Engineer: What is the target?

Analyst: A HigA family addiction module antidote protein from Pseudomonadota, possibly a single domain of it. The site combines helical surfaces with neighboring loops and the N-terminal stretch.

Engineer: The target sequence is: MAGGPSACPATPASQNRLARAMCVPPRRINEIVHGQRAITADTALRLAHVLGTSAQFWLGLQADYDLEQARQVDMGGMVKLTG

The starting nanobody is: QVQLQESGGGLVQAGDSLRLSCAASGRSLSRYSMGWFRQAPGKEREFVAGIYRGSGSTHYADFVKGRFTISRDNVKNTVYLQMNSLKPEDTAVYYCAAIWYDRDPESGGLQIYWGQGTQVTVSS

Predicted starting complex, target first:
């Protein structure tokens, strides 16, 4: 779909363009942008293809976030199984 | 919210080194993963290097082949790209990017903030 060359479009329009390029529903992109959906391997591969990055870059954002959050959990009830 | 300003570009000879800097204001870079991208004339913007906020681990595009190193200095609120063994093919505008990623809707989700770019020209 051709858009005009006017000022930068609103955020939803940019999300719709990205979703079309990735061949995914716009809801997926909207939810990632608003922090409601994780970046999965499928999403990372599609982002890498469309944006010219590596999939590992996007998955790394998710993995880094997940570890950071998990370290906030109290580990006091666990026991070590190895020395 | 975060504002990025690249510097350190210029005209150099093949084989030379350059160090690009990306100074941030408005927010601490410690809360962002950081990346360098480049765009040569007539080509699409491409990823060069990234460094994650939490782990600090780095990731490089295949064409870098060990020649570039990304680093950050959270005290100076600055990210660097050390570029060694430069080739004419490295000629491009280099862009810094700050990448916010959070799963908390109140903090936002995924946002990318770009600098204005700095020109690197490598002559043979």
């Amino acid at each position: 779909m051709a858009g005009g060359p006017s000022a930068c479009p609103a955020t939803p329009a940019s999300q719709n363009r990205l979703a079309r390029a990735m061949c995914v529903p716009p809801r997926r992109i909207n939810e990632i942008v608003h922090g409601q959906r994780a970046i999965t391997a499928d999403t990372a591969l599609r982002l890498a293809h469309v944006l010219g990055t590596s999939a590992q870059f996007w998955l790394g954002l998710q993995a880094d976030y997940d570890l950071e959050q998990a370290r906030q959990v109290d580990m006091g009830g666990m026991v070590k199984l190895t020395g | 919210q975060v504002q990025l300003q690249e510097s350190g570009g210029g005209l150099v000879q093949a084989g030379d080194s350059l160090r690009l800097s990306c100074a941030a204001s408005g927010r601490s870079l410690s809360r962002y993963s950081m990346g360098w991208f480049r765009q040569a004339p007539g080509k699409e913007r491409e990823f060069v290097a990234g460094i994650y906020r939490g782990s600090g681990s780095t990731h490089y595009a295949d064409f870098v082949k060990g020649r570039f190193t990304i680093s950050r200095d959270n005290v100076k609120n600055t990210v660097y790209l050390q570029m060694n063994s430069l080739k004419p093919e490295d000629t491009a505008v280099y862009y810094c990017a700050a990448i916010w990623y959070d799963r908390d809707p109140e903090s936002g989700g995924l946002q990318i903030y770009w600098g204005q770019g700095t020109q690197v020209t490598v002559s043979s």

Analyst: Numbering runs sequentially along each chain, without an antibody scheme. All structures and binding outcomes here are computed, not measured. Each design is compared with the template, the best nanobody so far, and edits carry forward only if they improve on it.

Engineer: Pro105 in CDR3 grazes the target's His34, Gly35 and Gln36. Would ordering Pro105Ala give me a better binder than I have now?

Analyst: No, a predicted equivalent. Alanine still brushes His34 and Gln36, so the proline ring probably adds little. The template stays.

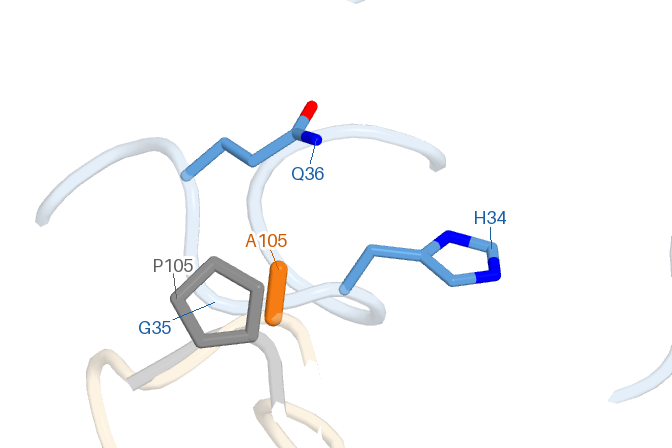
Pro105Ala beside the target's His34, Gly35 and Gln36, with the old side chain gray, the new one orange and target residues blue. Each close-up shows one of several predicted models, with close polar atoms joined by dashes; the text goes by what most predictions agree on, which may be fewer bonds.

Engineer: Gly50 in CDR2 just reaches the target's Phe57. If we make Gly50Asp, do we lose affinity?

Analyst: No, predicted affinity is kept. Aspartate packs against Phe57, but the binder's His59 loses its own Phe57 contact and its hydrogen bond to the target's Ser54. The changes may cancel, and Gly50 stays.

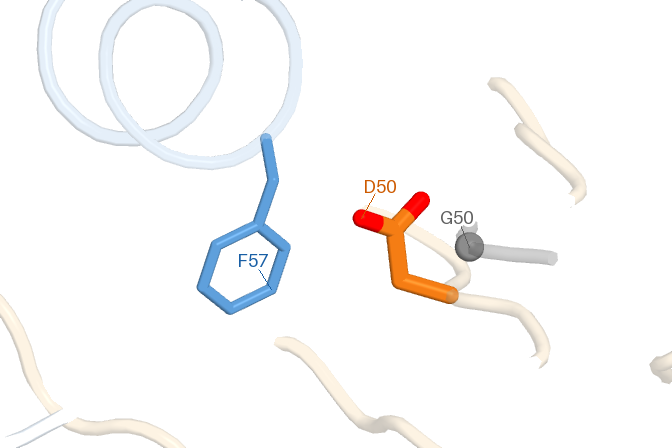
Gly50Asp beside the target's Phe57.

Engineer: In CDR3, Tyr101 lies against the target's Ile39, Leu61, Gln62 and Tyr65, hydrogen bonding to Gln62 and the Ile39 backbone. Arg103 contacts Arg37, Ala38 and Tyr65. With Tyr101Asp and Arg103Tyr, would you call the result stronger or weaker?

Analyst: Weaker, by prediction, with no reliable binding pose. A carboxylate plausibly suits the greasy Ile39 and Leu61 poorly, but either edit could be responsible.

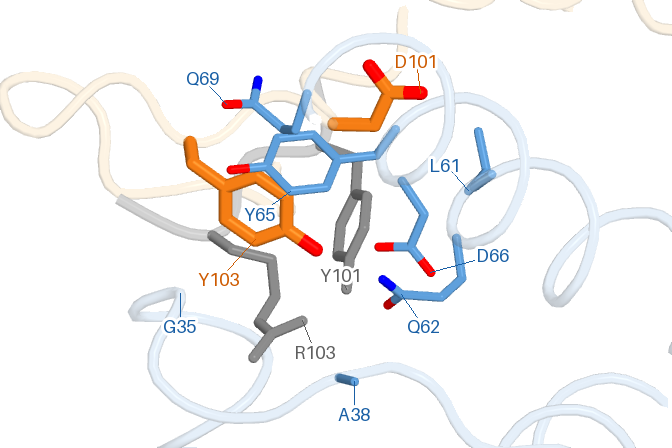
Tyr101Asp and Arg103Tyr laid onto the template's pose, near the target's Ala38, Leu61, Gln62 and Tyr65.

Engineer: Tyr52 in CDR2 rests on the target's Phe57, Gly60, Leu61 and Asp64, and hydrogen bonds to the backbone of Gln56 and Phe57. Would Tyr52Lys give me a better binder?

Analyst: Yes, a better one in the predictions. Lysine keeps contact with Phe57 and forms a salt bridge with Asp64. That charge pairing probably outweighs the losses, which include backbone hydrogen bonds from the binder's Gly54 and Ser55 to Asp64. Lys52 joins the template.

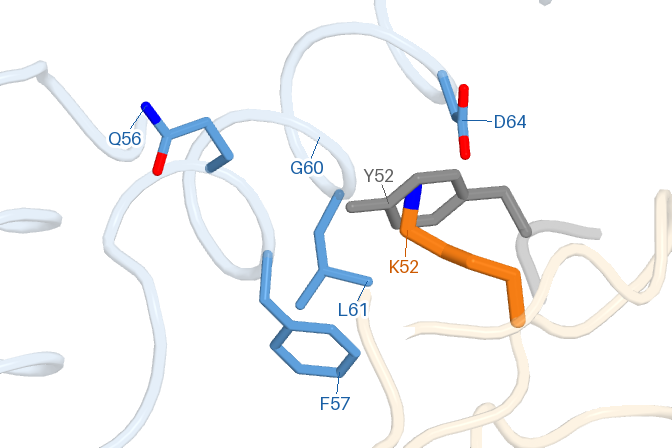
Tyr52Lys with the target's Phe57, Leu61 and Asp64.

Engineer: Ser33 in CDR1 sits against the target's Phe57. Leu110 in CDR3 packs against Ile32 and Trp58, with a backbone hydrogen bond to Ile32. Do Ser33Tyr and Leu110Met cost affinity?

Analyst: Yes, predicted affinity falls sharply, and no dependable pose emerges. Tyrosine may crowd Phe57, or methionine may fit less snugly than leucine.

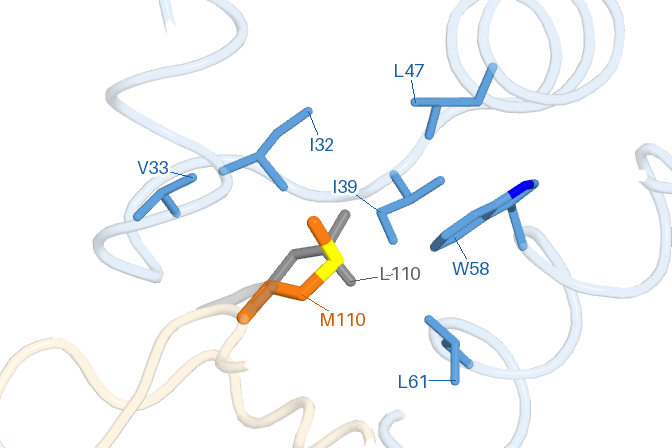
Leu110Met near the target's Ile32, Val33 and Trp58.

Engineer: Take the binder's Ser33 again, along with Tyr113 in CDR3, which rests on the target's Ala7. Is Ser33Leu with Tyr113Gln stronger or weaker?

Analyst: Much weaker, as modelled, and the pose is uncertain. Both larger replacements for Ser33 fare badly, hinting at limited room, though neither comes alone.

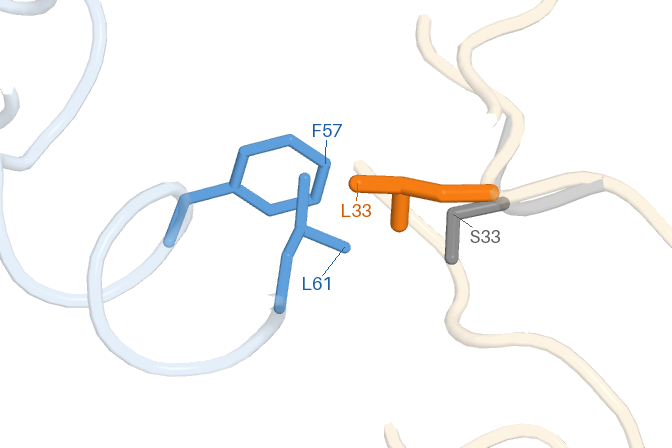
Ser33Leu laid onto the template's pose, beside the target's Phe57 and Leu61.

Engineer: Tyr101 still contacts the target's Ile39, Leu61, Gln62 and Tyr65, while Arg103 now lies against Gly35, Ala38 and Tyr65. Would ordering Tyr101Leu with Arg103Gln get me a better binder?

Analyst: No, a worse one is predicted, without a trustworthy pose. The pair removes an aromatic ring and a positive charge, and I cannot separate their effects.

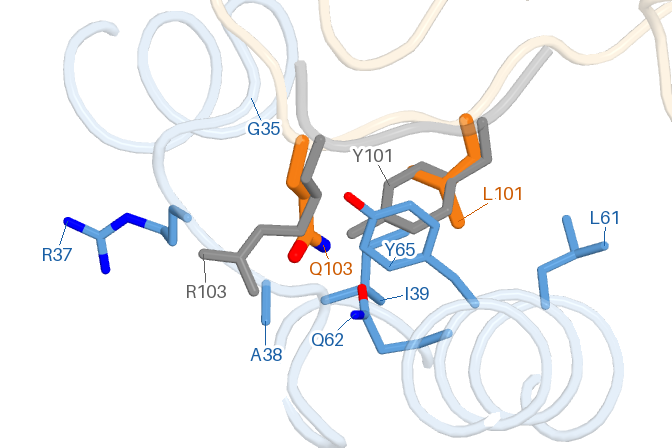
Tyr101Leu and Arg103Gln near the target's Ala38, Ile39, Gln62 and Tyr65.

Engineer: Besides Arg103, there is Ile112 in CDR3, lightly touching the target's Cys8, Pro9 and Trp58. If we make Arg103Tyr and Ile112Tyr, do we lose affinity?

Analyst: Yes, computed affinity drops steeply, and the complex has no convincing arrangement. Either rigid ring might be hard to accommodate.

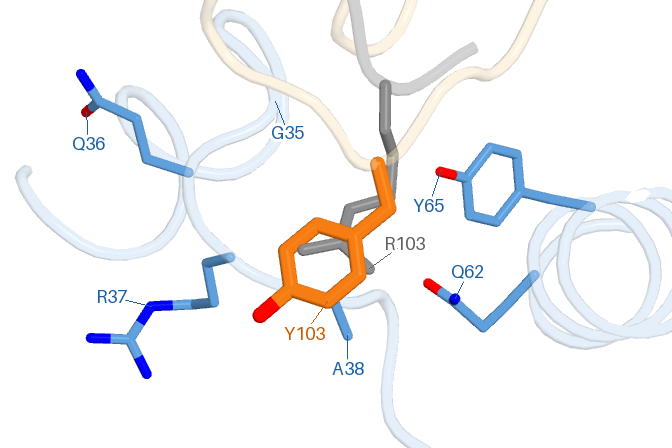
Arg103Tyr near the target's Gly35, Ala38 and Tyr65.

Engineer: What about Tyr101Leu alone, replacing the ring that hydrogen bonds to the target's Gln62? Stronger or weaker?

Analyst: Predicted to be much weaker, again with no reliable pose. With the rest of this loop unchanged, leucine apparently cannot replace tyrosine's packing and hydrogen bond.

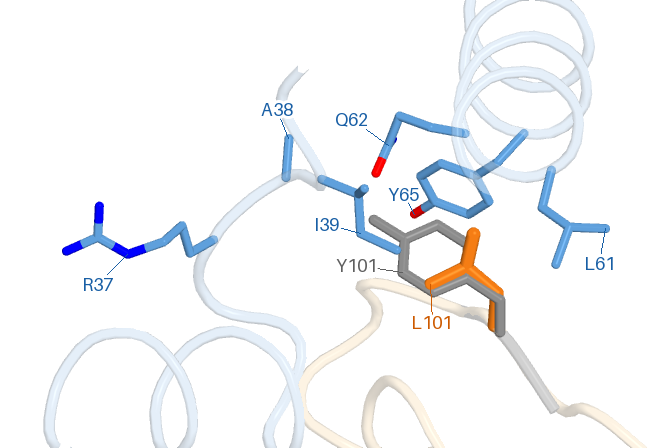
Tyr101Leu among the target's Ile39, Leu61, Gln62 and Tyr65.

Engineer: Would Arg103Glu, reversing the charge beside the target's Gly35, Ala38 and Tyr65, give me a better binder?

Analyst: No, the model favors the template. Glutamate hydrogen bonds to Gln62 and the Ala38 backbone, but sits close to the target's negative Asp66. Repulsion is a likely cause, and the binder's Gly109 also loses its backbone bond to the target's Val33.

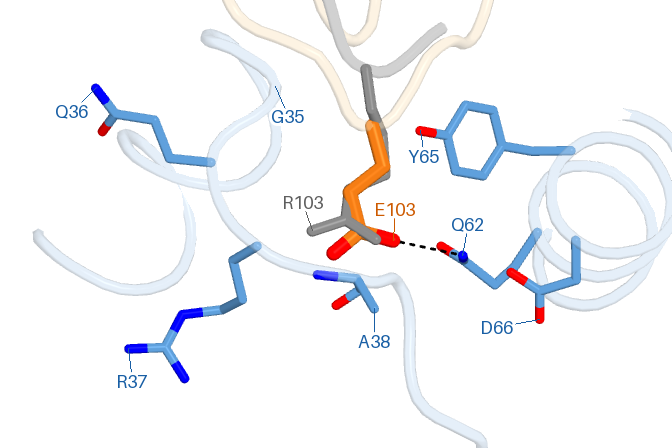
Arg103Glu with the target's Ala38, Gln62, Tyr65 and Asp66.

Engineer: Gly108 in CDR3 skims the target's Val33, His34 and Gly35, and Tyr113 rests on Ala7. Do we lose affinity with Gly108Asp and Tyr113Glu?

Analyst: Yes, a large loss is expected, and no firm pose appears. The loop may need glycine's flexibility, or the tyrosine contact may matter.

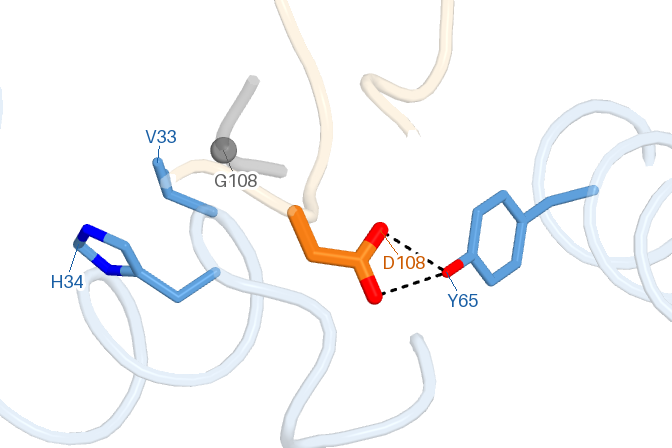
Gly108Asp near the target's Val33, His34 and Tyr65.

Engineer: Next to Tyr101, the binder's Asp102 makes only glancing contact with the target's Gly35 and Tyr65. If Tyr101Leu and Asp102Gly were made together, is the result stronger or weaker?

Analyst: Stronger, in the predictions. Leucine packs against Ile39, Leu61 and Gln62, while glycine remains marginal. The binder's Arg103 gains a salt bridge to the target's Asp66, and its Trp100 settles against Tyr65. Since Tyr101Leu alone fares badly, Asp102Gly makes the difference in this setting, perhaps by loosening the loop or removing a charge that competes for Arg103. Both edits enter the template.

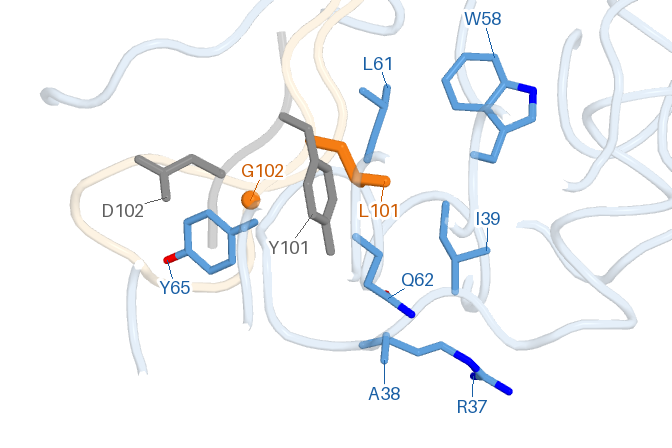
Tyr101Leu and Asp102Gly near the target's Ile39, Leu61, Gln62 and Tyr65.

Engineer: Leu101 now fills that patch, and Arg103 touches the target's Ala38 and Tyr65 while bonding to Gln62 and Asp66. Would Leu101Ile with Arg103Lys be a better binder?

Analyst: No, a worse one, as computed. Isoleucine keeps leucine's contacts and adds the target's Trp58, but the binder's Leu110 loses its packing there. Lysine turns to the Gly35 backbone and misses Gln62 and Asp66. Positive charge alone may not suffice, though the isoleucine could share the blame.

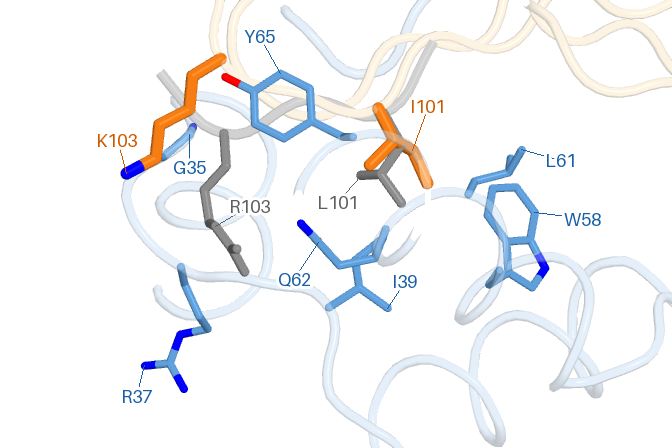
Leu101Ile and Arg103Lys near the target's Gly35, Trp58, Gln62 and Tyr65.

Engineer: Gly108 brushes the target's Val33 and Gly35, and Leu110 lies against Ile32 and Trp58. If we make Gly108Asp and Leu110Asp, does affinity fall?

Analyst: Yes, heavily in the prediction, with no credible pose. Burying a charge against Ile32 and Trp58 should be costly, and losing the glycine may contribute.

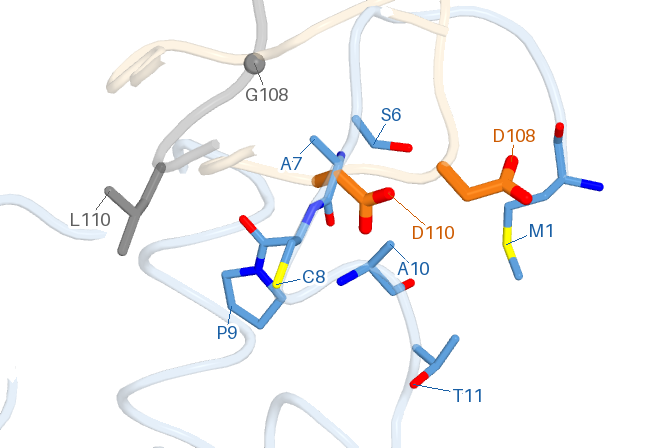
Gly108Asp and Leu110Asp laid onto the template's pose, with the target's Met1 and Ser6 through Thr11.

Engineer: Arg103 bonds to the target's Gln62 and Asp66, and its CDR3 neighbor Asp104 hydrogen bonds to Tyr65. Is Arg103Ile with Asp104Gly stronger or weaker?

Analyst: Far weaker, as modelled, and the pose shifts. Isoleucine only packs against Ala38 and Gln62, while glycine makes a backbone bond to the target's Gly35. The binder's Lys52 also loses its salt bridge to Asp64. Losing both charge pairs probably explains much of the drop.

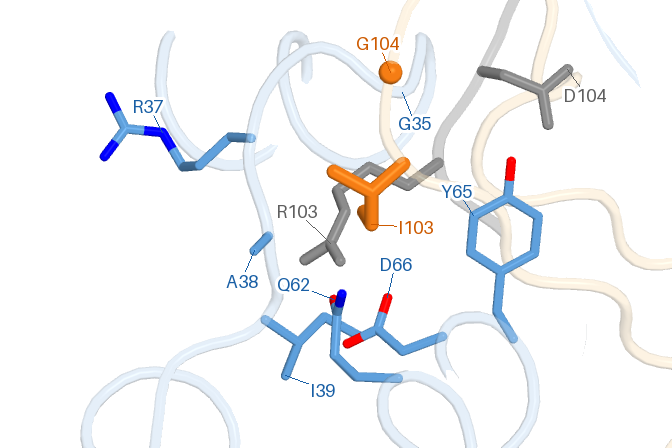
Arg103Ile and Asp104Gly near the target's Gly35, Ala38, Gln62 and Asp66.

Engineer: Would Gly108Ser alone, at that light contact with the target's Val33 and Gly35, give me a better binder?

Analyst: No, a far worse one is predicted, with no settled pose. Even a small side chain is poorly tolerated, suggesting a tight space or a backbone shape that favors glycine. That could also account for both designs containing Gly108Asp.

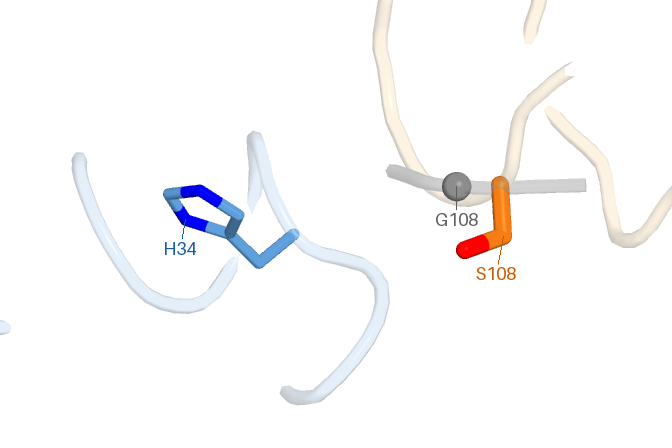
Gly108Ser beside the target's His34.

Engineer: In CDR3, Trp100 leans on the target's Tyr65, and Gln111 has no consistent partner. If we make Trp100Tyr and Gln111Glu, do we lose affinity?

Analyst: No, we gain predicted affinity. Tyrosine only grazes Tyr65 and glutamate finds no steady partner, so their own contacts do not explain it. The loop may settle differently: the binder's Arg103 reaches the target's Arg37, Asp104 trades its Tyr65 bond for a backbone bond to Gly35, and Leu110 moves its backbone bond from Ile32 to Val33. Both edits join the template, with the credit unresolved.

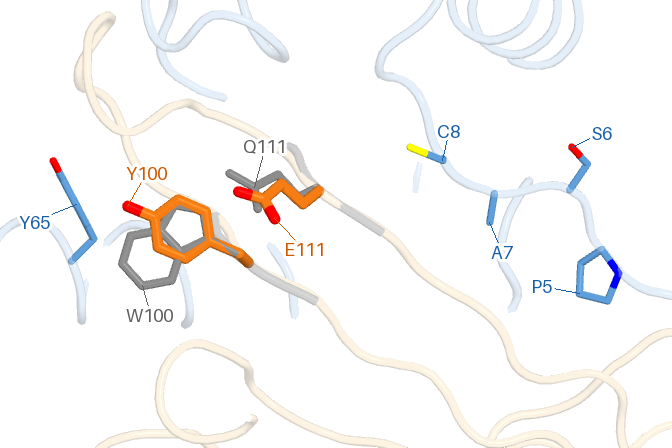
Trp100Tyr and Gln111Glu with the target's Pro5 through Cys8 and Tyr65.

Engineer: Leu110 now packs against the target's Ile32, Val33 and Trp58. Would you call Leu110Ile stronger or weaker?

Analyst: Much weaker, by prediction. Isoleucine keeps those contacts and the backbone bond, but the binder's framework Trp114 loses the target's Pro5 and Ala7. Branching nearer the backbone may disturb the end of the loop, though the local contacts do not explain so large a drop.

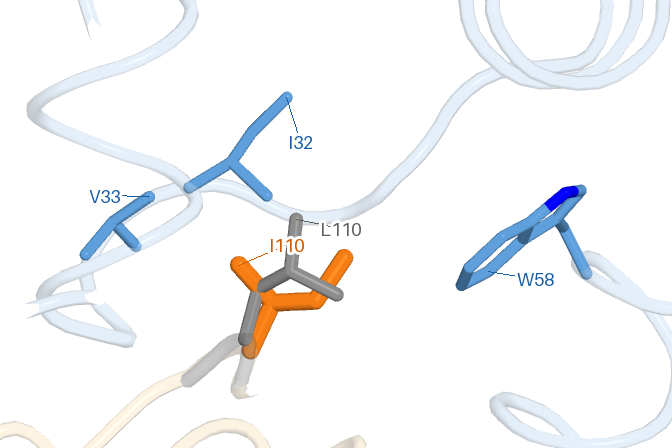
Leu110Ile against the target's Ile32, Val33 and Trp58.

Engineer: Which design comes out best overall?

Analyst: The one carrying Tyr52Lys, Trp100Tyr, Tyr101Leu, Asp102Gly and Gln111Glu. It is predicted to bind far better than the starting nanobody, with moderate confidence in its interface. Its sequence is: QVQLQESGGGLVQAGDSLRLSCAASGRSLSRYSMGWFRQAPGKEREFVAGIKRGSGSTHYADFVKGRFTISRDNVKNTVYLQMNSLKPEDTAVYYCAAIYLGRDPESGGLEIYWGQGTQVTVSS

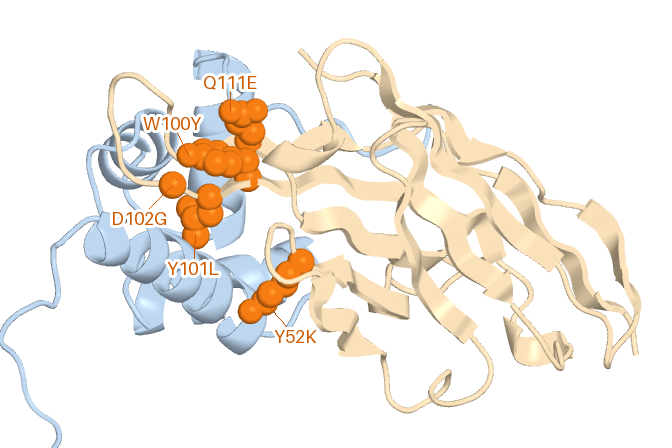
The final complex, with the target pale blue, the binder pale orange and the side chains that differ from the start as orange spheres.

Engineer: So what does this target want from a binder?

Analyst: The predictions favor positive side chains facing its acidic residues: the binder's Lys52 at Asp64, Arg53 at Glu68, and Arg103 at Asp66 and Gln62. They also favor closely fitted hydrophobic groups: Ile99 on the target's Phe57 and Trp58, Leu101 on Ile39 and Leu61, and Leu110 on Ile32, Val33 and Trp58. The binder's Ile112, Tyr113 and Trp114 cover the target's N-terminal stretch, while Asp104, Gly109 and Leu110 make backbone bonds to its Gly35 and Val33.

Loop shape appears to matter too, so the models favor keeping Gly108 and using Leu101 only alongside Gly102. They argue against negative charge near the target's Asp66 and against replacing the binder's Arg103 or Leu110, even conservatively. More tentatively, they disfavor extra bulk at binder position 33 and acids facing the hydrophobic patches.